A binder at this site had to cover greasy helical surfaces, satisfy the backbone of a β-strand and accommodate the charged side chains scattered among them. The target was a MurR/RpiR family transcriptional regulator from Bacillota, possibly a single domain of it. No binder described here was made or tested, and all structures and binding effects were computed.

Target sequence: MQIIQSSVIDNIKVNFESLFPAEKKVAKYILEHLNEVIFLNISELATNSNSSESSVVRMAKHLGYNGYFQMRLLLSNDISKKDKDILCNQPLLTSEKIFSSCANRIQSLSNMITTEQLVKAAKLIQNARICHITSIGNTIPVAIDLGFRLERNGQACTYSNQPEQYYNHIALGQKDDLLIAITRSGASKQVLKSISLAEKKA

Starting minibinder sequence: PSWREGMLPRAINMVPVPFNGGEAVVLNVAAVDEEERRRRREGLSEEERRRLDELDEEIGVAVALVFVPVLVEAVRSV

Folding the sequences together gives this model.
Amino acid sequence: MQIIQSSVIDNIKVNFESLFPAEKKVAKYILEHLNEVIFLNISELATNSNSSESSVVRMAKHLGYNGYFQMRLLLSNDISKKDKDILCNQPLLTSEKIFSSCANRIQSLSNMITTEQLVKAAKLIQNARICHITSIGNTIPVAIDLGFRLERNGQACTYSNQPEQYYNHIALGQKDDLLIAITRSGASKQVLKSISLAEKKA
Amino acid sequence: PSWREGMLPRAINMVPVPFNGGEAVVLNVAAVDEEERRRRREGLSEEERRRLDELDEEIGVAVALVFVPVLVEAVRSV
Repeated sequence: MQIIQSSVIDNIKVNFESLFPAEKKVAKYILEHLNEVIFLNISELATNSNSSESSVVRMAKHLGYNGYFQMRLLLSNDISKKDKDILCNQPLLTSEKIFSSCANRIQSLSNMITTEQLVKAAKLIQNARICHITSIGNTIPVAIDLGFRLERNGQACTYSNQPEQYYNHIALGQKDDLLIAITRSGASKQVLKSISLAEKKA
Repeated sequence: PSWREGMLPRAINMVPVPFNGGEAVVLNVAAVDEEERRRRREGLSEEERRRLDELDEEIGVAVALVFVPVLVEAVRSV
């Protein structure tokens, strides 16, 4: 009977005795070389564990994974989570810690996005005559990148790093235009002013 | 207004805007778990907290830039 665990390491340990001998050689090598294995392709793992590629695949499938690639990816994630837990108790000092923080924050952002809202926003953008993009402070690079990439996809946009400029774009806007306001705080004064200017054009 | 308070929990917010009687697209790009942030700040000196906050701001912008290709791909797909 297969027992599904939340981590690859635990999954290997719990199911170790159910593995065939060649699979045990691979599993033992993995447990003894965790930080090395996450960088090994299937041929390297087979060679290093004195086994075969077919035994590596069978071991991964025996443990409930679709193959070595999926198992290695999940193992790499498990190791990264362990390092994150250690980081929470120590000063933030290294590039590894910065990469880990970025990864976690990207995942959090994805959890805040619904497919329904994304599709609705996309349809509004596609159907707009002109998209007027506003932002403040350190979100200005985000507005510029969005405007640039939308223009490369055929969407007419206005954007600026200066509030006076993007307020002027909004003030000259027409009925079928769209306001895209970029913010980190929600209802900032600039966002509220942009909305107010857009409302007056109705 | 209740629509302002609803904006903070989502990366994409819709606000009624009268350009053509439709809605604005407000992109709230704050991706911060406030409880985790508070936990990370525990035991730090004032200078360490300030440096952490500065780093969090820089990371926040970098993370927000990831949203751009997500939105652009959505526009291509509709």

Each design was compared with the parent sequence, the best found up to that point. The binder had 78 residues, so every higher residue number belongs to the target.

## Design 1: Asp56Asn and Leu71Glu

On this prediction, Asp56Asn and Leu71Glu together would make binding far weaker. Both lay in the binder's third helix, where Asp56 had formed a salt bridge with target Arg105 and Leu71 had packed against Ile125 and Leu146. The variant could not be placed reliably on the target. Neutralizing the aspartate and burying a carboxylate among hydrocarbons were both plausible costs, but could not be separated.

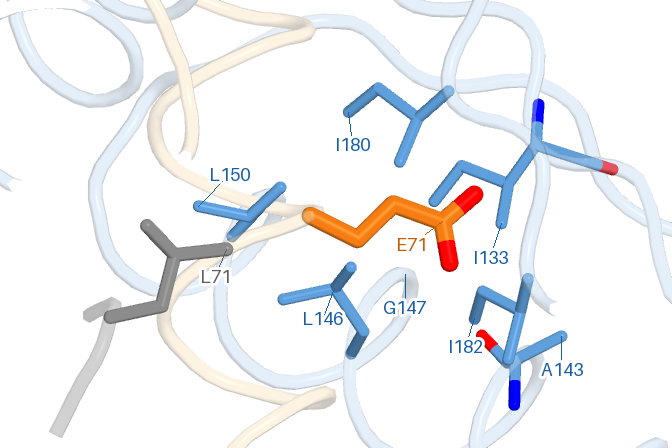
Leu71Glu, laid onto the earlier pose, near target Leu146, Leu150 and Ile180, with the old side chain gray, the new one orange and target residues blue. Dashes in these pictures mark polar contacts in a single prediction; the text follows the consensus of the predictions, so the two can differ.

## Design 2: Val66Phe

Following Val66Phe, the binder was predicted to bind about as strongly as before. Both side chains rested against target Ile106 from the third helix. The position apparently had room for a ring but gained little from it, and Val66 stayed.

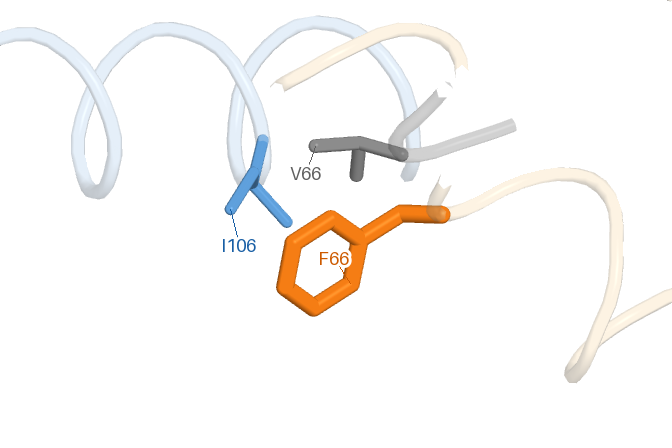
Val66Phe beside target Ile106.

## Design 3: Ala30Gly and Val32Pro

With Ala30Gly and Val32Pro, the binder's modelled hold on the target tightened. In the loop after the second strand, Ala30 had leaned on target Arg184, whereas Gly30 made a backbone hydrogen bond to Arg105. Position 32 only grazed Arg105 in this comparison, and binder Val29 lost its backbone bond to Thr183. Glycine permits unusual backbone angles and proline restricts them, so the pair may have reshaped the loop favorably. Neither could be credited alone, and both entered the parent sequence.

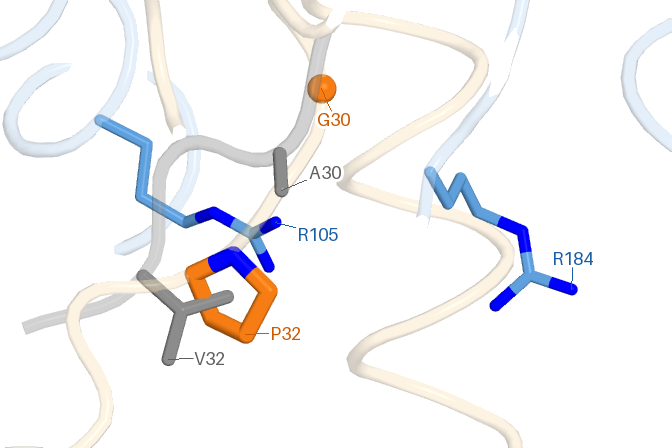
Ala30Gly and Val32Pro near target Arg105 and Arg184.

## Design 4: Asn28Phe

The Asn28Phe variant was predicted to bind the target worse. Asn28, in the second strand, had lain against target Thr183; the ring kept that contact and reached Gly186. Elsewhere, binder Val29 regained its bond to Thr183 but left Leu109, and Val72 left Leu150. The added bulk may have disturbed nonpolar packing, and the edit was dropped.

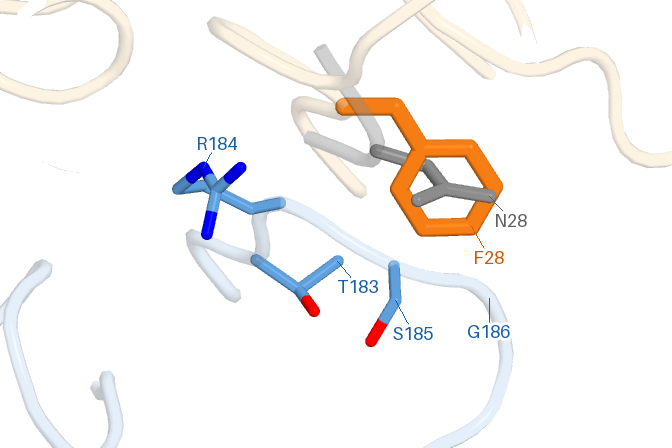
Asn28Phe beside target Thr183, Arg184, Ser185 and Gly186.

## Design 5: Leu65Arg

The Leu65Arg variant was, by prediction, a weaker binder than the parent sequence. From the third helix, arginine touched target Val142 and Asp145 as leucine had, and added a salt bridge to Asp145. That ion pair perhaps failed to repay the cost of stripping water from charged groups beside a nonpolar residue. Leu65 was retained.

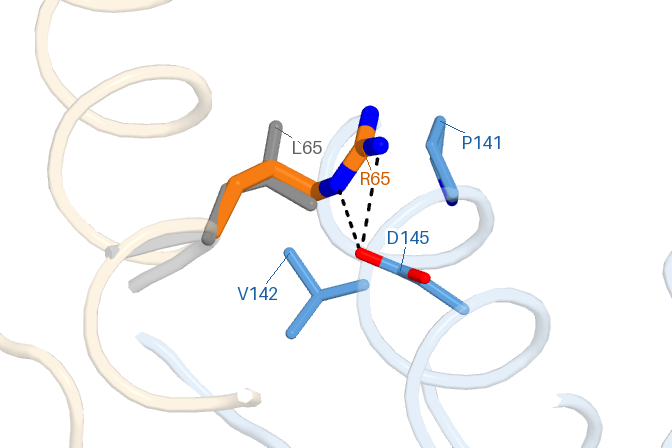
Leu65Arg near target Pro141, Val142 and Asp145.

## Design 6: Val72Ile

On this prediction, Val72Ile would weaken binding. Both residues packed against target Arg149 and Leu150, but the binder's neighboring Leu71 lost contact with Leu146, and Val75 lost its packing on Gln126. One extra methylene may have wedged this end of the third helix away from the target. Valine was kept.

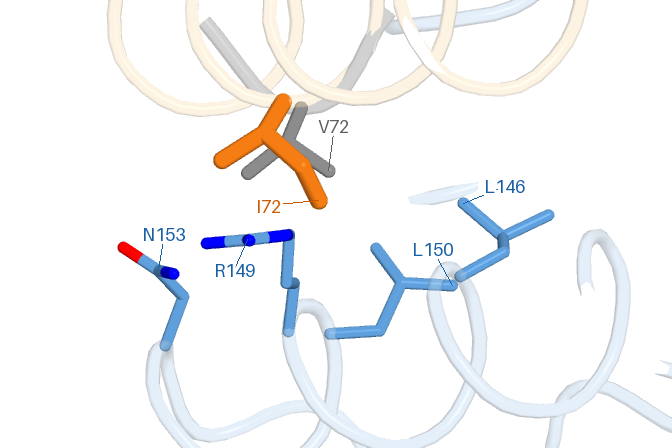
Val72Ile among target Leu146, Arg149, Leu150 and Asn153.

## Design 7: Glu57Lys and Arg76Glu

Following Glu57Lys and Arg76Glu, the binder was expected to bind more weakly. Of these charge reversals in the third helix, Lys57 still touched target Arg184 but forfeited the glutamate's salt bridge, while Glu76 preserved the packing and hydrogen bond to Asn153. The lost ion pair was a likely cause, though not an isolated one. Neither edit was kept.

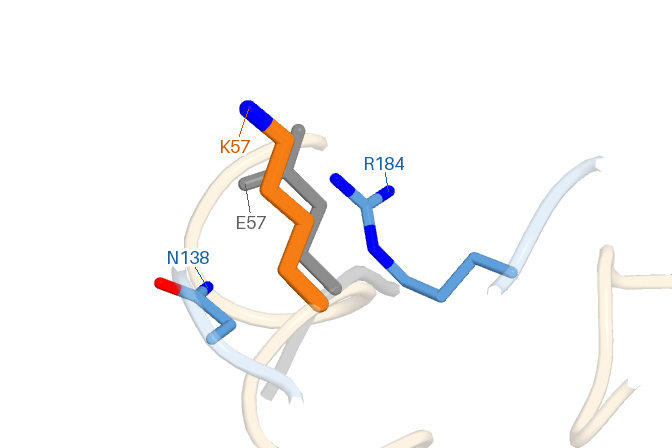
Glu57Lys near target Asn138 and Arg184.

## Design 8: Glu23Phe

With Glu23Phe, the binder's predicted grip loosened. Glu23, in the loop between the strands, had formed a salt bridge with target Lys120; phenylalanine packed against Leu124 instead. In this pose the nonpolar contact seemed a poor exchange for charge pairing, and Glu23 stayed.

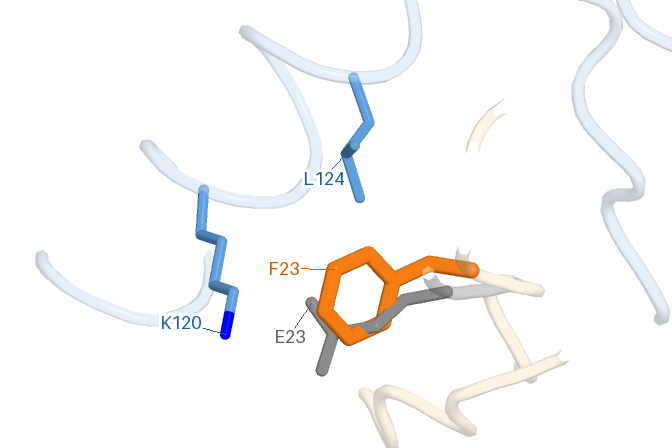
Glu23Phe near target Lys120 and Leu124.

## Design 9: Leu27Phe

The Leu27Phe variant bound the target about as well in the model. This second-strand residue kept its backbone hydrogen bonds to target Ala181 and Thr183 and its packing on Ile180, while trading Ile182 for Ala121. Either hydrophobic side chain appeared to serve, and the parent sequence was unchanged.

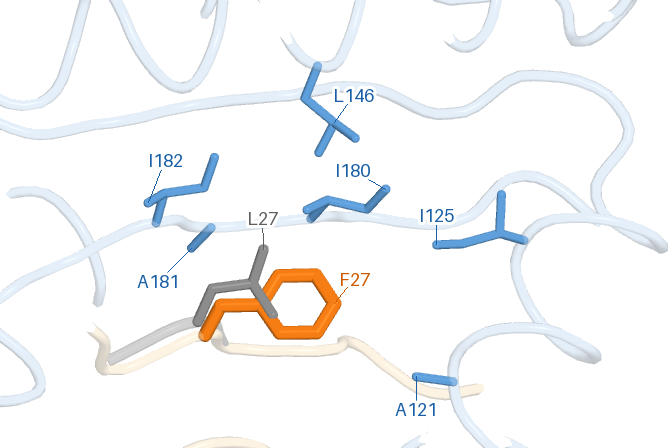
Leu27Phe among target Ala121, Ile180, Ala181 and Ile182.

## Design 10: Asn28Pro

The Asn28Pro variant was predicted to be a stronger binder than the parent sequence. The pose shifted, and where Asn28 had packed on target Thr183, proline merely brushed Ile113. The binder's first strand took over the pairing with the target strand: Asn13 bonded to the backbone of Thr183, Val15 to Ala181 and Val17 to Leu179, while Ile12 packed against Thr139 and Arg184.

Proline lacks an amide hydrogen and fits poorly within a β-sheet, so it may have disfavored the old pairing and admitted a better one. This design became the parent sequence.

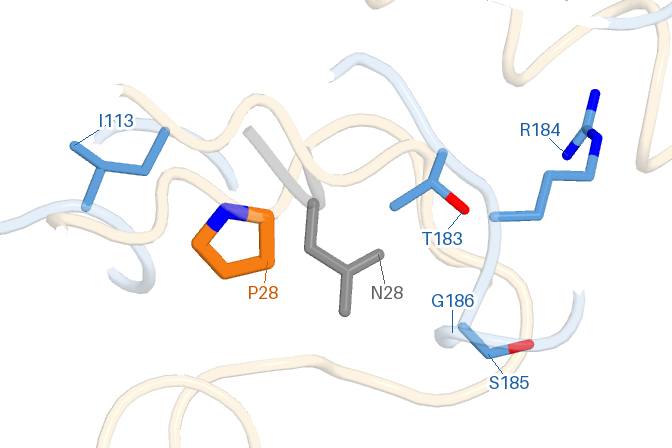
Asn28Pro with target Ile113, Thr183 and Arg184.

## Design 11: Ile12Val and Glu23Trp

On this prediction, Ile12Val and Glu23Trp would greatly weaken binding. The pose moved, and position 12 in the first strand exchanged target Thr139 and Arg184 for Ile113. Trp23 packed on Leu124, which the glutamate had only skimmed. Binder Asn13 and Val15 lost their backbone bonds to the target, which probably explained much of the loss, although either edit could have triggered it. Both were discarded.

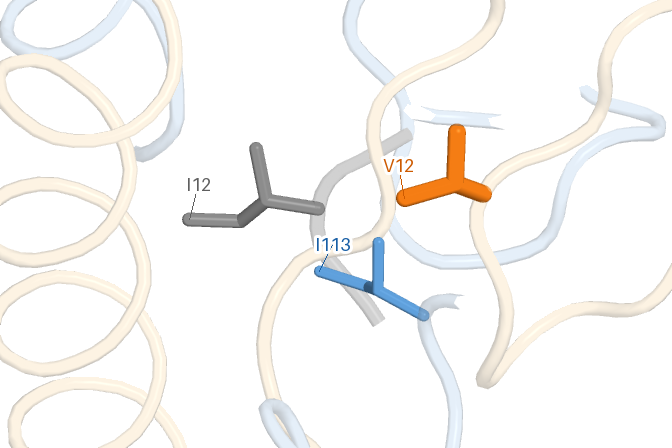
Ile12Val near target Ile113, with the old binder laid onto the new pose.

## Design 12: Asn20Asp and Glu57Arg

Following Asn20Asp and Glu57Arg, predicted binding was about as strong as before. Loop residue 20 kept its packing and backbone bond with target Lys175, and residue 57 still lay against Arg184. In this parent Glu57 had no salt bridge to lose, which may explain why a charge reversal was tolerated. Neither edit was adopted.

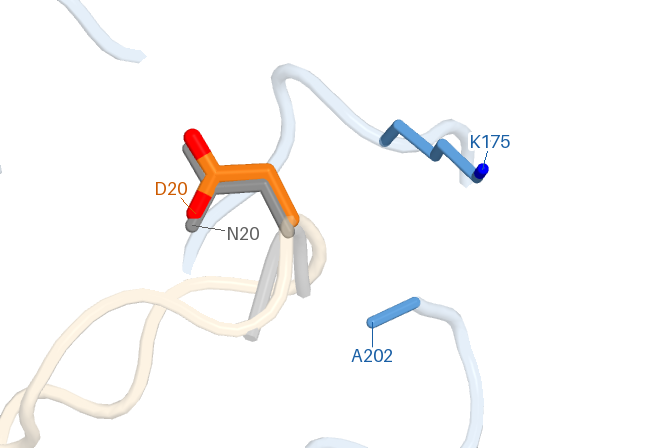
Asn20Asp near target Lys175 and Ala202.

## Design 13: Leu8Lys

With Leu8Lys, the modelled hold on the target loosened sharply. Leu8, in the loop before the first strand, had only glancing contact with target Met112 and Ser185, and lysine just grazed Ser185. Binder Ile12 lost Arg184, and Phe19 lost its backbone bond to Ala202. The contacts at position 8 did not explain so large an effect. Leucine remained.

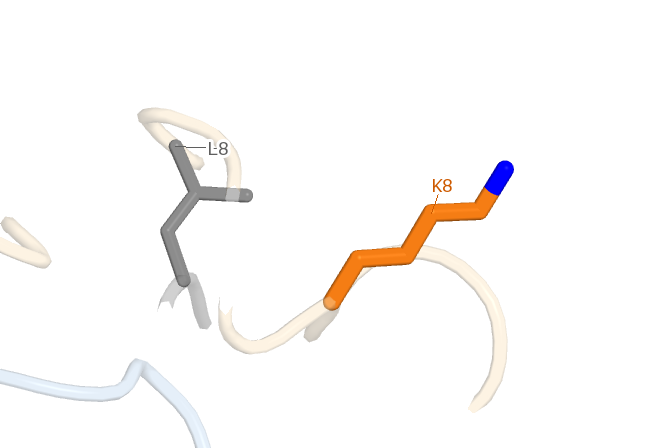
Leu8Lys, with the old binder laid onto the new pose and no target residue close enough to be drawn.

## Design 14: Pro16Phe and Asn20Asp

The variant carrying Pro16Phe and Asn20Asp was computed to bind about as well as the parent sequence. In the first strand, Pro16 had touched target Leu178, and phenylalanine also reached Ala121, Ile125 and Ile180. Asp20 kept the backbone bond to Lys175 but not the packing. Filling more of this hydrophobic patch brought no evident net gain, and neither edit was carried forward.

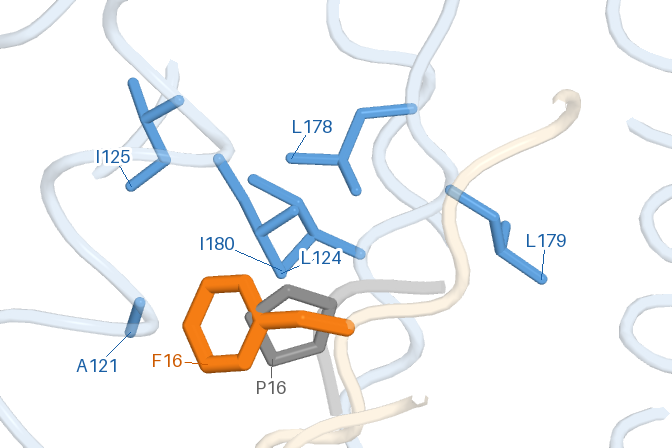
Pro16Phe among target Ala121, Ile125, Leu178 and Ile180.

## Design 15: Met14Ala

The Met14Ala variant was predicted to be a far weaker binder than the parent sequence. Met14, in the first strand, had lightly touched target Val142, Ala181 and Ile182. With alanine the pose shifted, placing residue 14 against Lys120, while binder Trp3 left Leu192 and Ile12 left Thr139 and Arg184. The long side chain may have helped seat the strand despite its faint contacts, and it was retained.

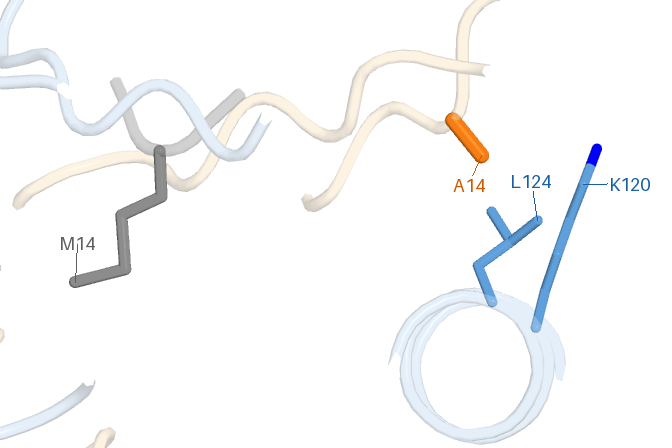
Met14Ala near target Lys120 and Leu124, with the old binder laid onto the new pose.

## Design 16: Met7Leu

On this prediction, Met7Leu would leave binding essentially unchanged. Methionine in this loop had skirted target Thr183, Ser185 and Gly186, and leucine settled against Ser185. Swapping similar nonpolar residues at the rim appeared to matter little, so Met7 stayed.

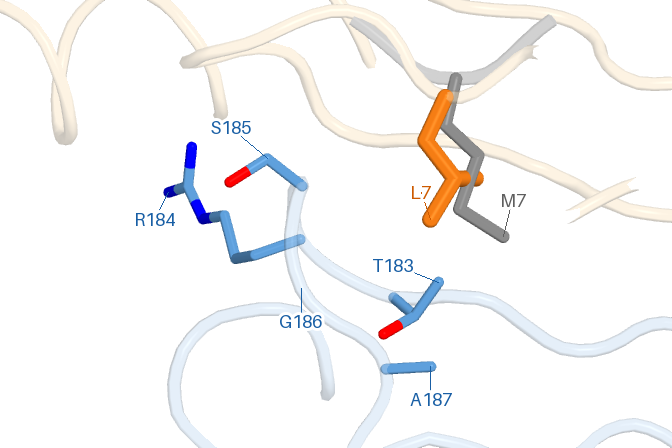
Met7Leu beside target Thr183, Ser185 and Gly186.

## Design 17: Val17Ala and Phe67Met

Following Val17Ala and Phe67Met, the binder was expected to bind more weakly. In the first strand, Val17 had packed on target Leu179 and Ile195; alanine lost both contacts, and its backbone bond moved from Leu179 to Asp177. In the third helix, Met67 kept the ring's contacts with Leu109 and Ile113 but missed Leu118. Both edits reduced hydrophobic packing, so either might have been responsible, and neither was kept.

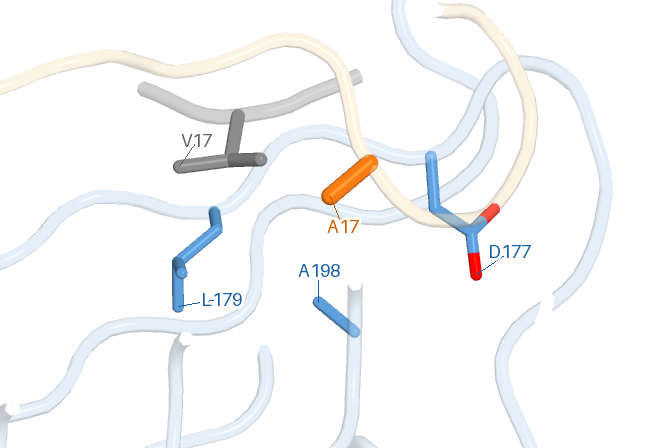
Val17Ala near target Asp177, Leu179 and Ala198, with the old binder laid onto the new pose.

## Design 18: Asn20Asp

With Asn20Asp alone, the predicted hold on the target was about the same. The loop kept its backbone bond to target Lys175, lost the packing against it and formed no salt bridge. The backbone thus seemed to matter more here than the choice of amide or carboxylate. Asn20 was retained.

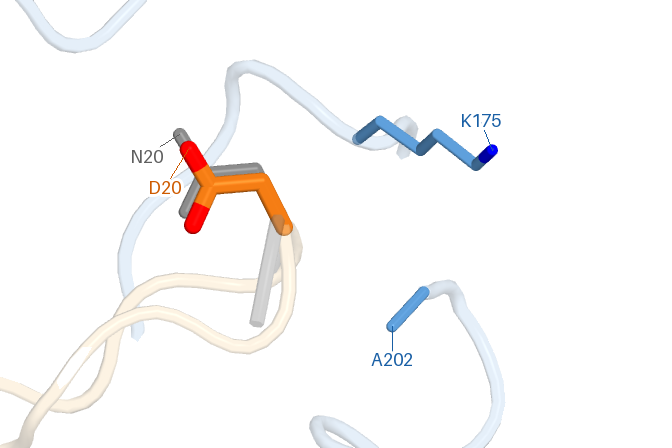
Asn20Asp beside target Lys175 and Ala202.

## What the predictions favored

The best sequence was design 10, carrying Asn28Pro, Ala30Gly and Val32Pro. It was predicted to bind far better than the starting binder, with a confidently modelled interface.

Final sequence: PSWREGMLPRAINMVPVPFNGGEAVVLPVGAPDEEERRRRREGLSEEERRRLDELDEEIGVAVALVFVPVLVEAVRSV

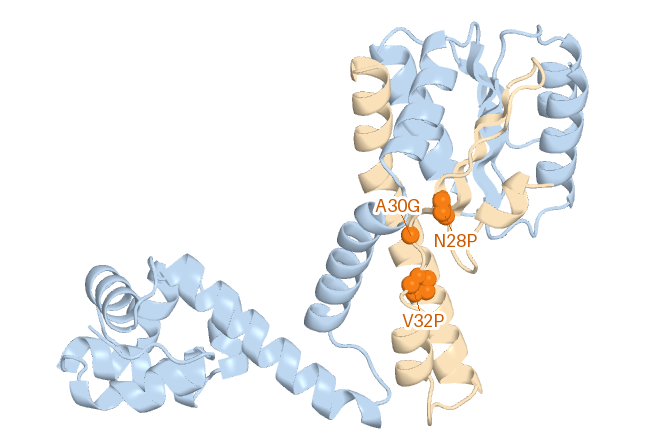
The final complex, with the target pale blue, the binder pale orange and the side chains that differ from the start as orange spheres.

The predictions favored a binder strand paired with the target's through residues 13, 15 and 17, supported by sizeable nonpolar side chains at 12, 14 and 17. Proline at 28 and the Gly30–Pro32 pair went with this arrangement. Two aromatic residues that were never varied lay nearby: Trp3 on target Leu192 and Ile195, and Phe19 among His132, Leu178, Leu179 and Ala198.

Along the third helix, the favored pattern was an acid at 56 facing target Arg105, followed by hydrophobic residues: Ile59 and Val63 on the helix bearing Arg105, Leu65 on Val142, Phe67 on Leu109, Ile113 and Leu118, Leu71 on Ile125, and a compact Val72 on Leu150. The evidence for positions 12, 17, 56, 67 and 71 came only from paired edits, and 59 and 63 were not varied.

Extra aromatic bulk at 16, 27 or 66 brought no predicted gain. The changes to avoid were a positive charge in place of Leu8 or Leu65, truncation of Met14 and probably an acid at 71, along with, as judged in the earlier pose, phenylalanine at 23 or 28 and a larger residue at 72.